Side-chain replacements in a minibinder against a Bacillales phosphotransferase

The target is a phosphotransferase from Bacillales, or possibly one domain of it.

Target sequence: MDFHPDNLLYAGAGPVVIDWMTAVRGNPFADVARTVVMLAYASLPQGLPEPVKQGIMAVRKQFETSYLEAYLRSAKGSMDDVEQWYLPIMAARLCESIPLEEKDVLAKEIQQRLAVL

Starting binder sequence: SSSSSSSEEEEDYARSSSSSSTQRKVLKYVKRLLKPILELLLKLIQKDRQGKKDDDDDDKLNILAIILKVIIYIYAYVISSA

Backbone model:
């Protein structure tokens, strides 16, 4: 089955811990949303000039857009089908051992989404 | 005593049971549970950044993470059922 270290961490967290990854397994929109969240919020290398940083972010955004368009065309879905997964995926990501800089970006995005609930 | 019946009111059929409406209600309740838990988690993360997190905060973080994982599981289940 899955031997990924992250899965072992969840398995060792406690005997009654519910593995939310089981609920998302086999849902293609959730997989797509997870990919987008991982790509969108990965830290950039330090010391980059601002124009280079903005260029990298633009390339990430373009890839993200193209990826979503291609997937939604094939799967007969809409952006709403993907976006509904962003909040639970970002929330689960906050529970993981991720860099503090990534936590800050996710916290900002989560706060914006909570404000409109 | 005679049994009375409202036999004329059995017209309340023909409505379709919309799973979309029920799922929207359940999702709204799940989001209402999720919001305060995430807000507390975000405060603990900020406290951690400031170096002010203590042992009680660590216990709160562990409990919040468990509760959050349960709510996220329910959230994912509701969305996947749509």
């Amino acid at each position: 089955m899955d031997f990924h270290p992250d899965n072992l961490l969840y398995a060792g967290a406690g005997p009654v811990v519910i593995d939310w990854m089981t609920a998302v397994r086999g849902n293609p929109f959730a997989d797509v949303a997870r990919t987008v969240v991982m790509l969108a919020y990965a830290s950039l290398p330090q010391g980059l000039p601002e124009p280079v940083k903005q260029g990298i972010m633009a390339v990430r955004k373009q890839f993200e857009t193209s990826y979503l368009e291609a997937y939604l065309r094939s799967a007969k879905g809409s952006m709403d089908d993907v976006e509904q997964w962003y909040l639970p995926i970002m929330a689960a990501r906050l529970c993981e051992s991720i860099p503090l800089e990534e936590k800050d970006v996710l916290a900002k995005e989560i706060q914006q989404r909570l404000a409109v609930l | 005593s005679s049994s009375s019946s409202s036999s004329e009111e059995e017209e309340d059929y023909a409505r379709s049971s919309s799973s979309s409406s029920t799922q929207r209600k359940v999702l709204k309740y799940v989001k209402r549970l999720l919001k305060p838990i995430l807000e507390l988690l975000l405060k603990l993360i900020q406290k951690d950044r400031q170096g002010k997190k203590d042992d009680d905060d660590d216990d709160k973080l562990n409990i919040l993470a468990i509760i959050l994982k349960v709510i996220i599981y329910i959230y994912a289940y509701v969305i996947s059922s749509a």

All structures and effects on binding described here are predicted by computation, and none has been measured.

The first candidate carries S7->A, and predicted binding is unchanged. Neither side chain makes steady contact with the target from this binder loop. Elsewhere, binder K69 and Y73 settle against target C95 and D19, without evident benefit. The starting design remains the incumbent.

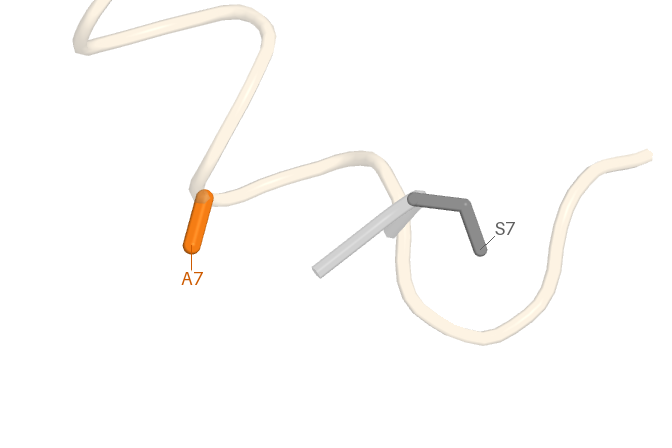
S7->A, with no target residue near enough to draw; in the close-ups, old side chains are gray, new ones orange and target residues blue. The close-ups each come from a single predicted structure, whose polar contacts are dashed; the description keeps to bonds found in a majority of the models.

With K31->E/K35->E/R49->A, predicted binding is greatly reduced. In the incumbent's first helix, K31 rests on target L117, K35 lies against L114 and hydrogen-bonds to its backbone, and R49 touches L100 and forms a salt bridge with D104. The candidate has no reliable pose. Glutamate cannot donate lysine's hydrogen bond and alanine cannot form a salt bridge, but the loss cannot be assigned to any one replacement.

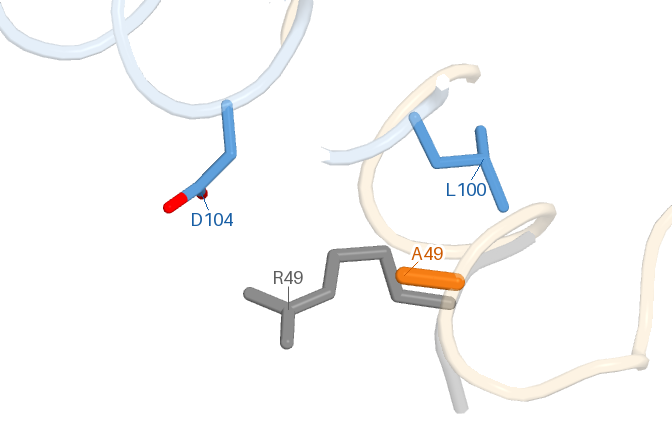
R49->A, shown with target L100 and D104.

L42->K also causes a large reduction in predicted binding. Binder L42, in the first helix, sits against target A107 and Q111, and with lysine there the binder cannot be placed with confidence. A likely reason is the cost of burying a charge beside a mostly nonpolar stretch of target helix.

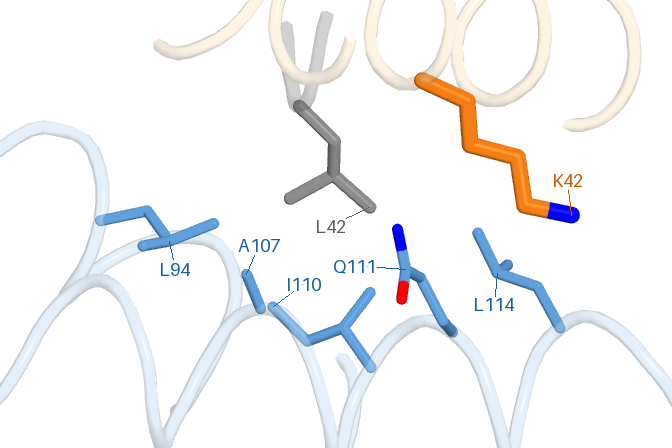
L42->K laid onto the incumbent's pose, with target L94, A107, I110, Q111 and L114.

For L34->Y, predicted binding is sharply reduced. The leucine, also in the binder's first helix, meets target L87 in a simple hydrophobic contact. No dependable pose emerges with tyrosine, whose rigid ring and hydroxyl may be too bulky or too polar for the space.

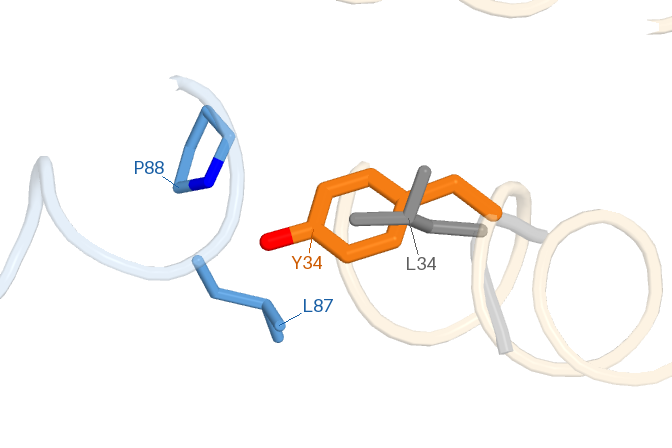
L34->Y, shown with target L87 and P88.

Predicted binding is reduced by L42->M, though less severely than by lysine. The pose is again uncertain, so no new contacts can be set against those of leucine with target A107 and Q111. Since methionine is uncharged, charge cannot be the whole explanation at this position. Both replacements are long, flexible and unbranched, which suggests that the site prefers a compact, branched side chain.

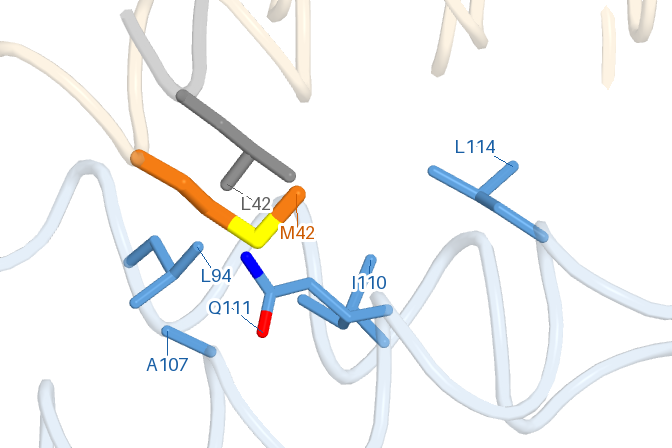
L42->M, shown with target L94, A107, I110, Q111 and L114.

K69->G leaves predicted binding unchanged. The lysine, in the binder's second helix, only grazes target C95, and the glycine only grazes V16. So marginal a contact apparently contributes little, and the replacement is not kept.

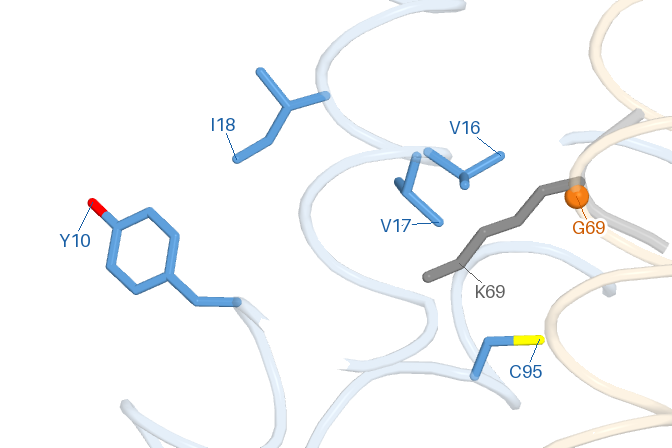
K69->G, shown with target Y10, V16, V17, I18 and C95.

The candidate I45->V/R49->M/V70->L shows reduced predicted binding. At binder position 45, the shorter valine touches target K103 instead of L94. M49 still lies against target L100 and D104 but cannot keep the salt bridge. Position 70, in the second helix, has no steady contact in either form, while binder Y73 picks up target D19. The lost hydrophobic contact and the lost charge pair are both plausible causes, and this candidate does not separate them.

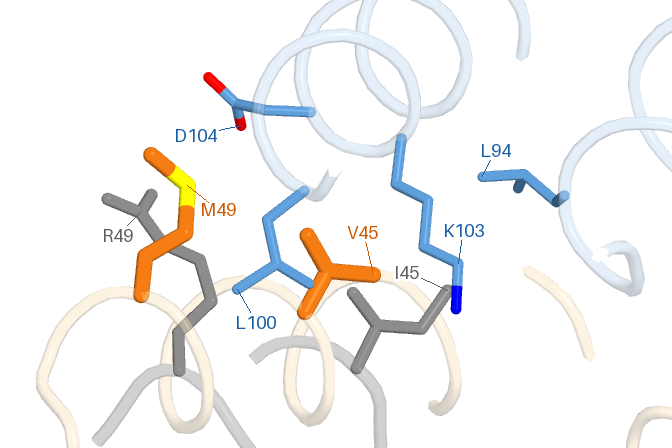
R49->M and I45->V, shown with target L94, L100, K103 and D104.

With I72->L, predicted binding is improved. From the binder's second helix, the isoleucine covers target P88, A91 and A92. Leucine keeps these contacts and also reaches target W20, as does binder A76. Moving the branch one carbon farther from the backbone appears to fit the same nonpolar volume more snugly against the tryptophan. This candidate becomes the incumbent.

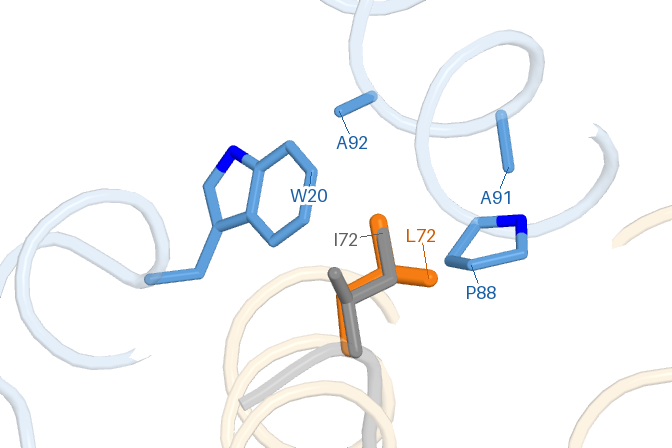
I72->L, shown with target W20, P88, A91 and A92.

The opposite exchange in the first helix, L42->I, improves predicted binding further. Isoleucine retains target A107 and Q111 and adds I110, and binder S80 recovers a hydrogen bond to target N27 that the starting design had. Together with the lysine and methionine results, this points to a site that rewards compact, branched hydrocarbon. The incumbent now carries both L72 and I42.

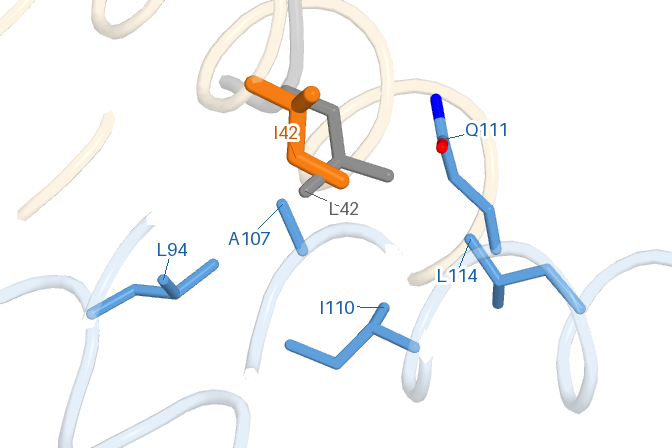
L42->I, shown with target L94, A107, I110, Q111 and L114.

E11->T makes no appreciable difference to predicted binding. This position in the binder's first helix has no steady target contact before or after. The hydrogen bond from binder S80 to target N27 disappears, which suggests that it is easily made and broken and matters little. The incumbent stands.

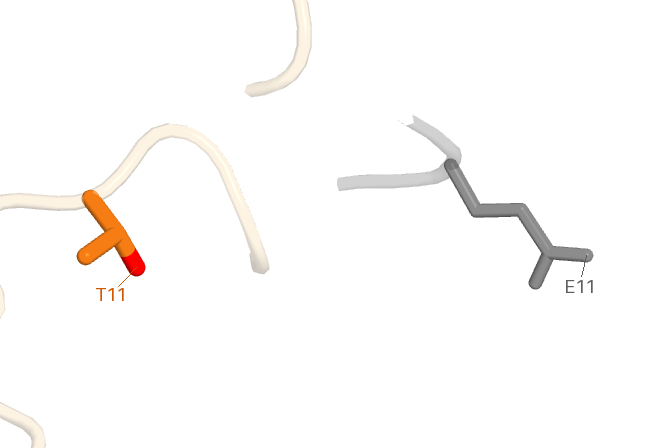
E11->T, with the old binder laid onto the new pose and no target residue near enough to draw.

Predicted binding is likewise unchanged by S1->N. One small polar residue replaces another at the binder's N-terminus, where neither engages the target, and the replacement is set aside.

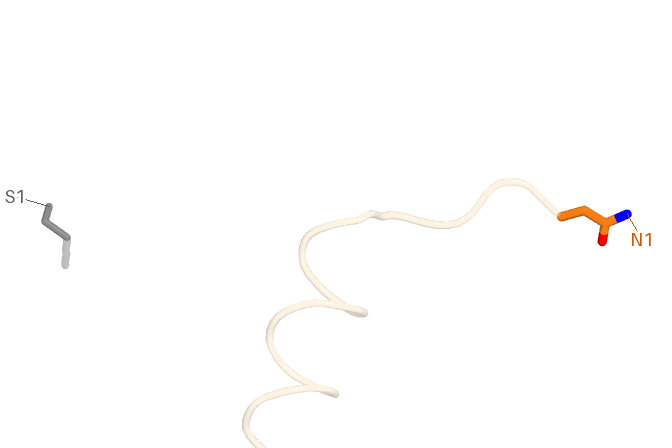
S1->N, with the old binder laid onto the new pose and no target residue within drawing range.

For L68->M, predicted binding stays about level. In the binder's second helix, leucine touches target A91 and C95, whereas methionine keeps only C95. This position seems more tolerant of a flexible nonpolar chain than position 42, but the incumbent keeps its leucine.

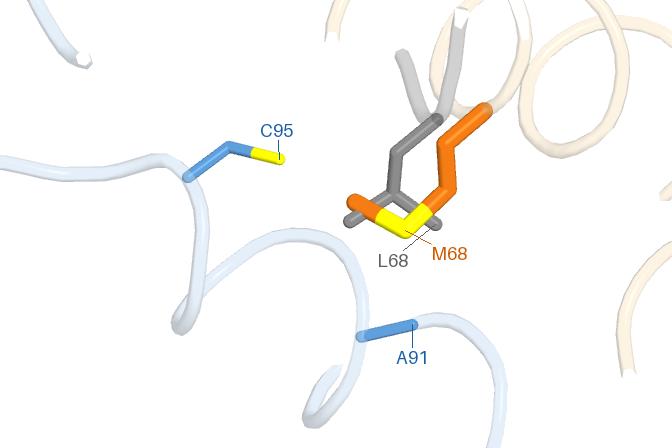
L68->M, shown with target A91 and C95.

A76->K reduces predicted binding. The alanine, in the binder's second helix, fits against target W20, A23 and W85. Lysine keeps A23 and W85 and reaches V24, but gives up W20. Binder L72 gains a backbone hydrogen bond to target W20, yet binder L68, Y73 and S80 lose their respective contacts with target C95, A23 and N27. These scattered losses suggest that a long side chain here keeps the helix from seating closely.

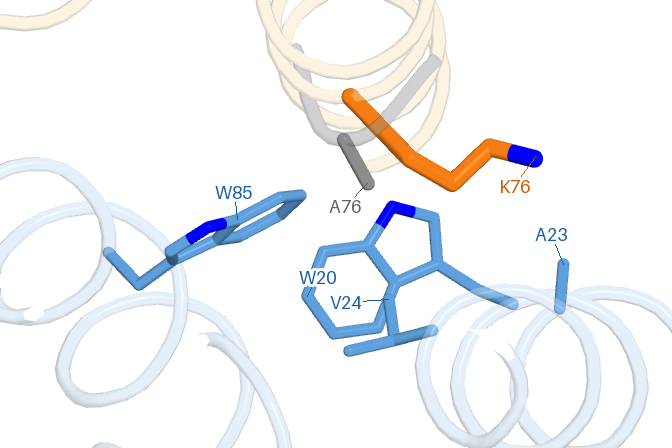
A76->K, shown with target W20, A23, V24 and W85.

With I66->R, predicted binding is unchanged. The isoleucine, in the binder's second helix, leans on target V16, while arginine finds no steady partner. That contact is apparently dispensable, and the incumbent stays as it is.

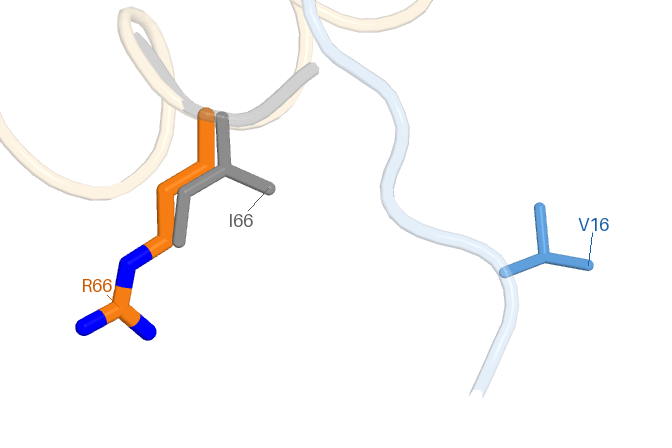
I66->R, shown with target V16.

A large reduction in predicted binding follows I45->T/L72->R/Y73->K. In the incumbent, I45 meets target L94 and K103, L72 covers W20, P88, A91 and A92, and Y73 lies against D19, W20 and A23. The candidate yields no trustworthy pose. Each replacement puts a polar or charged group where a hydrophobic or aromatic one sat. Arginine seems especially ill suited to the nonpolar surroundings of position 72, although its effect is not isolated.

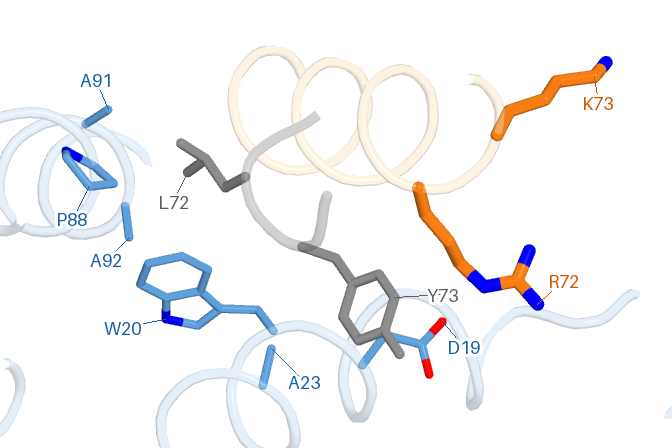
L72->R and Y73->K laid onto the incumbent's pose, with target D19, W20, A23, P88, A91 and A92.

The combination K28->R/K31->L/S80->N gives improved predicted binding. Binder position 28, in the first helix, has no steady contact either way. L31 keeps target L117 and adds P88, a nonpolar pair suited to leucine, and N80 hydrogen-bonds to target N27 as serine did. Elsewhere, binder A65 and K69 gain contacts with target C95 and A92, and binder Y75 hydrogen-bonds to the backbone of target Q84. Binder L34, R49 and A76 lose their respective contacts with target L87, D104 and A23. The gain belongs to the set as a whole, and all three replacements pass into the new incumbent.

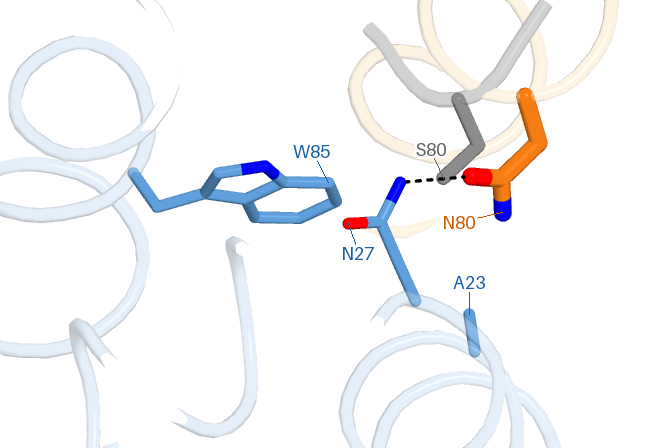
S80->N, shown with target A23, N27 and W85.

Predicted binding is greatly reduced for R28->V/A76->M/N80->V. Binder V28 now touches target L117, but M76 only brushes W85, where alanine fitted against both W20 and W85. V80 trades the hydrogen bond to target N27 for packing against V24, G26 and N27. The pose shifts, bringing binder R24 and L27 onto target D80 and Q84, while binder L38, K69 and L72 lose target I110, A92 and W20, respectively. Crowding at position 76 would agree with the lysine result, but the other replacements may contribute. The candidate is dropped.

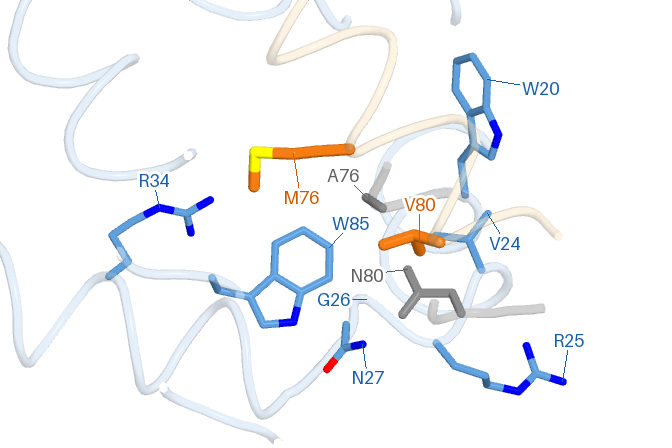
N80->V and A76->M, shown with target W20, V24, R25, G26, N27, R34 and W85.

R32->Q leaves predicted binding essentially unchanged. Both side chains rest on target L117 from the binder's first helix, so the positive charge seems unnecessary there. Binder K69 loses target A92 at no evident cost, and the incumbent is retained.

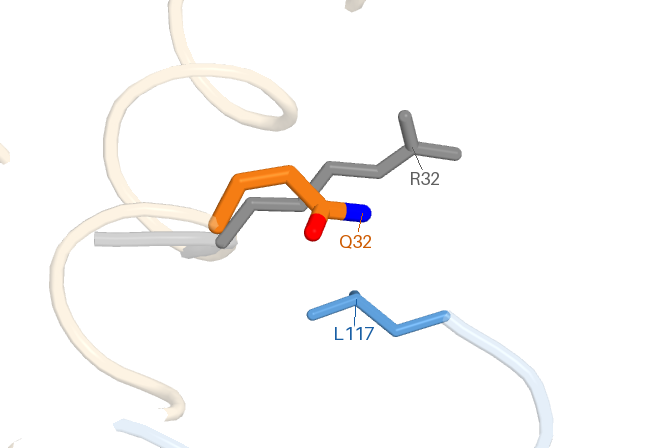
R32->Q, shown with target L117.

The best design overall is this incumbent, which carries K28->R/K31->L/L42->I/I72->L/S80->N. Its predicted binding is greatly improved over the starting design, and its interface is modelled with confidence.

Final binder sequence: SSSSSSSEEEEDYARSSSSSSTQRKVLRYVLRLLKPILELLIKLIQKDRQGKKDDDDDDKLNILAIILKVILYIYAYVINSA

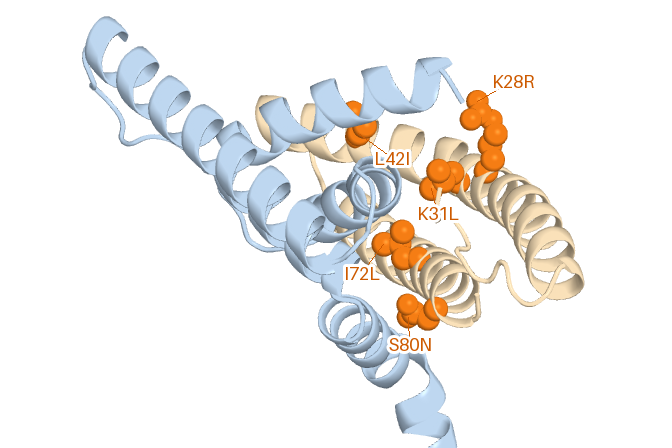
The whole final complex, with the target in pale blue, the binder in pale orange and the side chains that differ from the start as orange spheres.

The predictions favor a binder that lays closely fitted nonpolar side chains from both helices on the target. The clearest preferences are isoleucine at binder position 42, against target A107, I110 and Q111, and leucine at 72, against W20, P88 and A92. Position 76 appears to need a small residue beside the target's tryptophans W20 and W85, and leucine is preferred to tyrosine at 34. In the best model, binder L31, L38, L41, I45, L68 and I79 extend the hydrophobic face, and binder K35, Y75 and N80 hydrogen-bond to the target's L114 backbone, Q84 backbone and N27. The individual worth of these contacts is not established, and the starting salt bridge from binder R49 to target D104 is absent from that model.

The predictions weigh against long, unbranched side chains at binder positions 42 and 76, a bulky ring at 34, and combinations that put charge into the nonpolar face. The replacements tried at binder positions 1, 7, 11, 32, 66, 68 and 69 are tolerated but bring no predicted gain.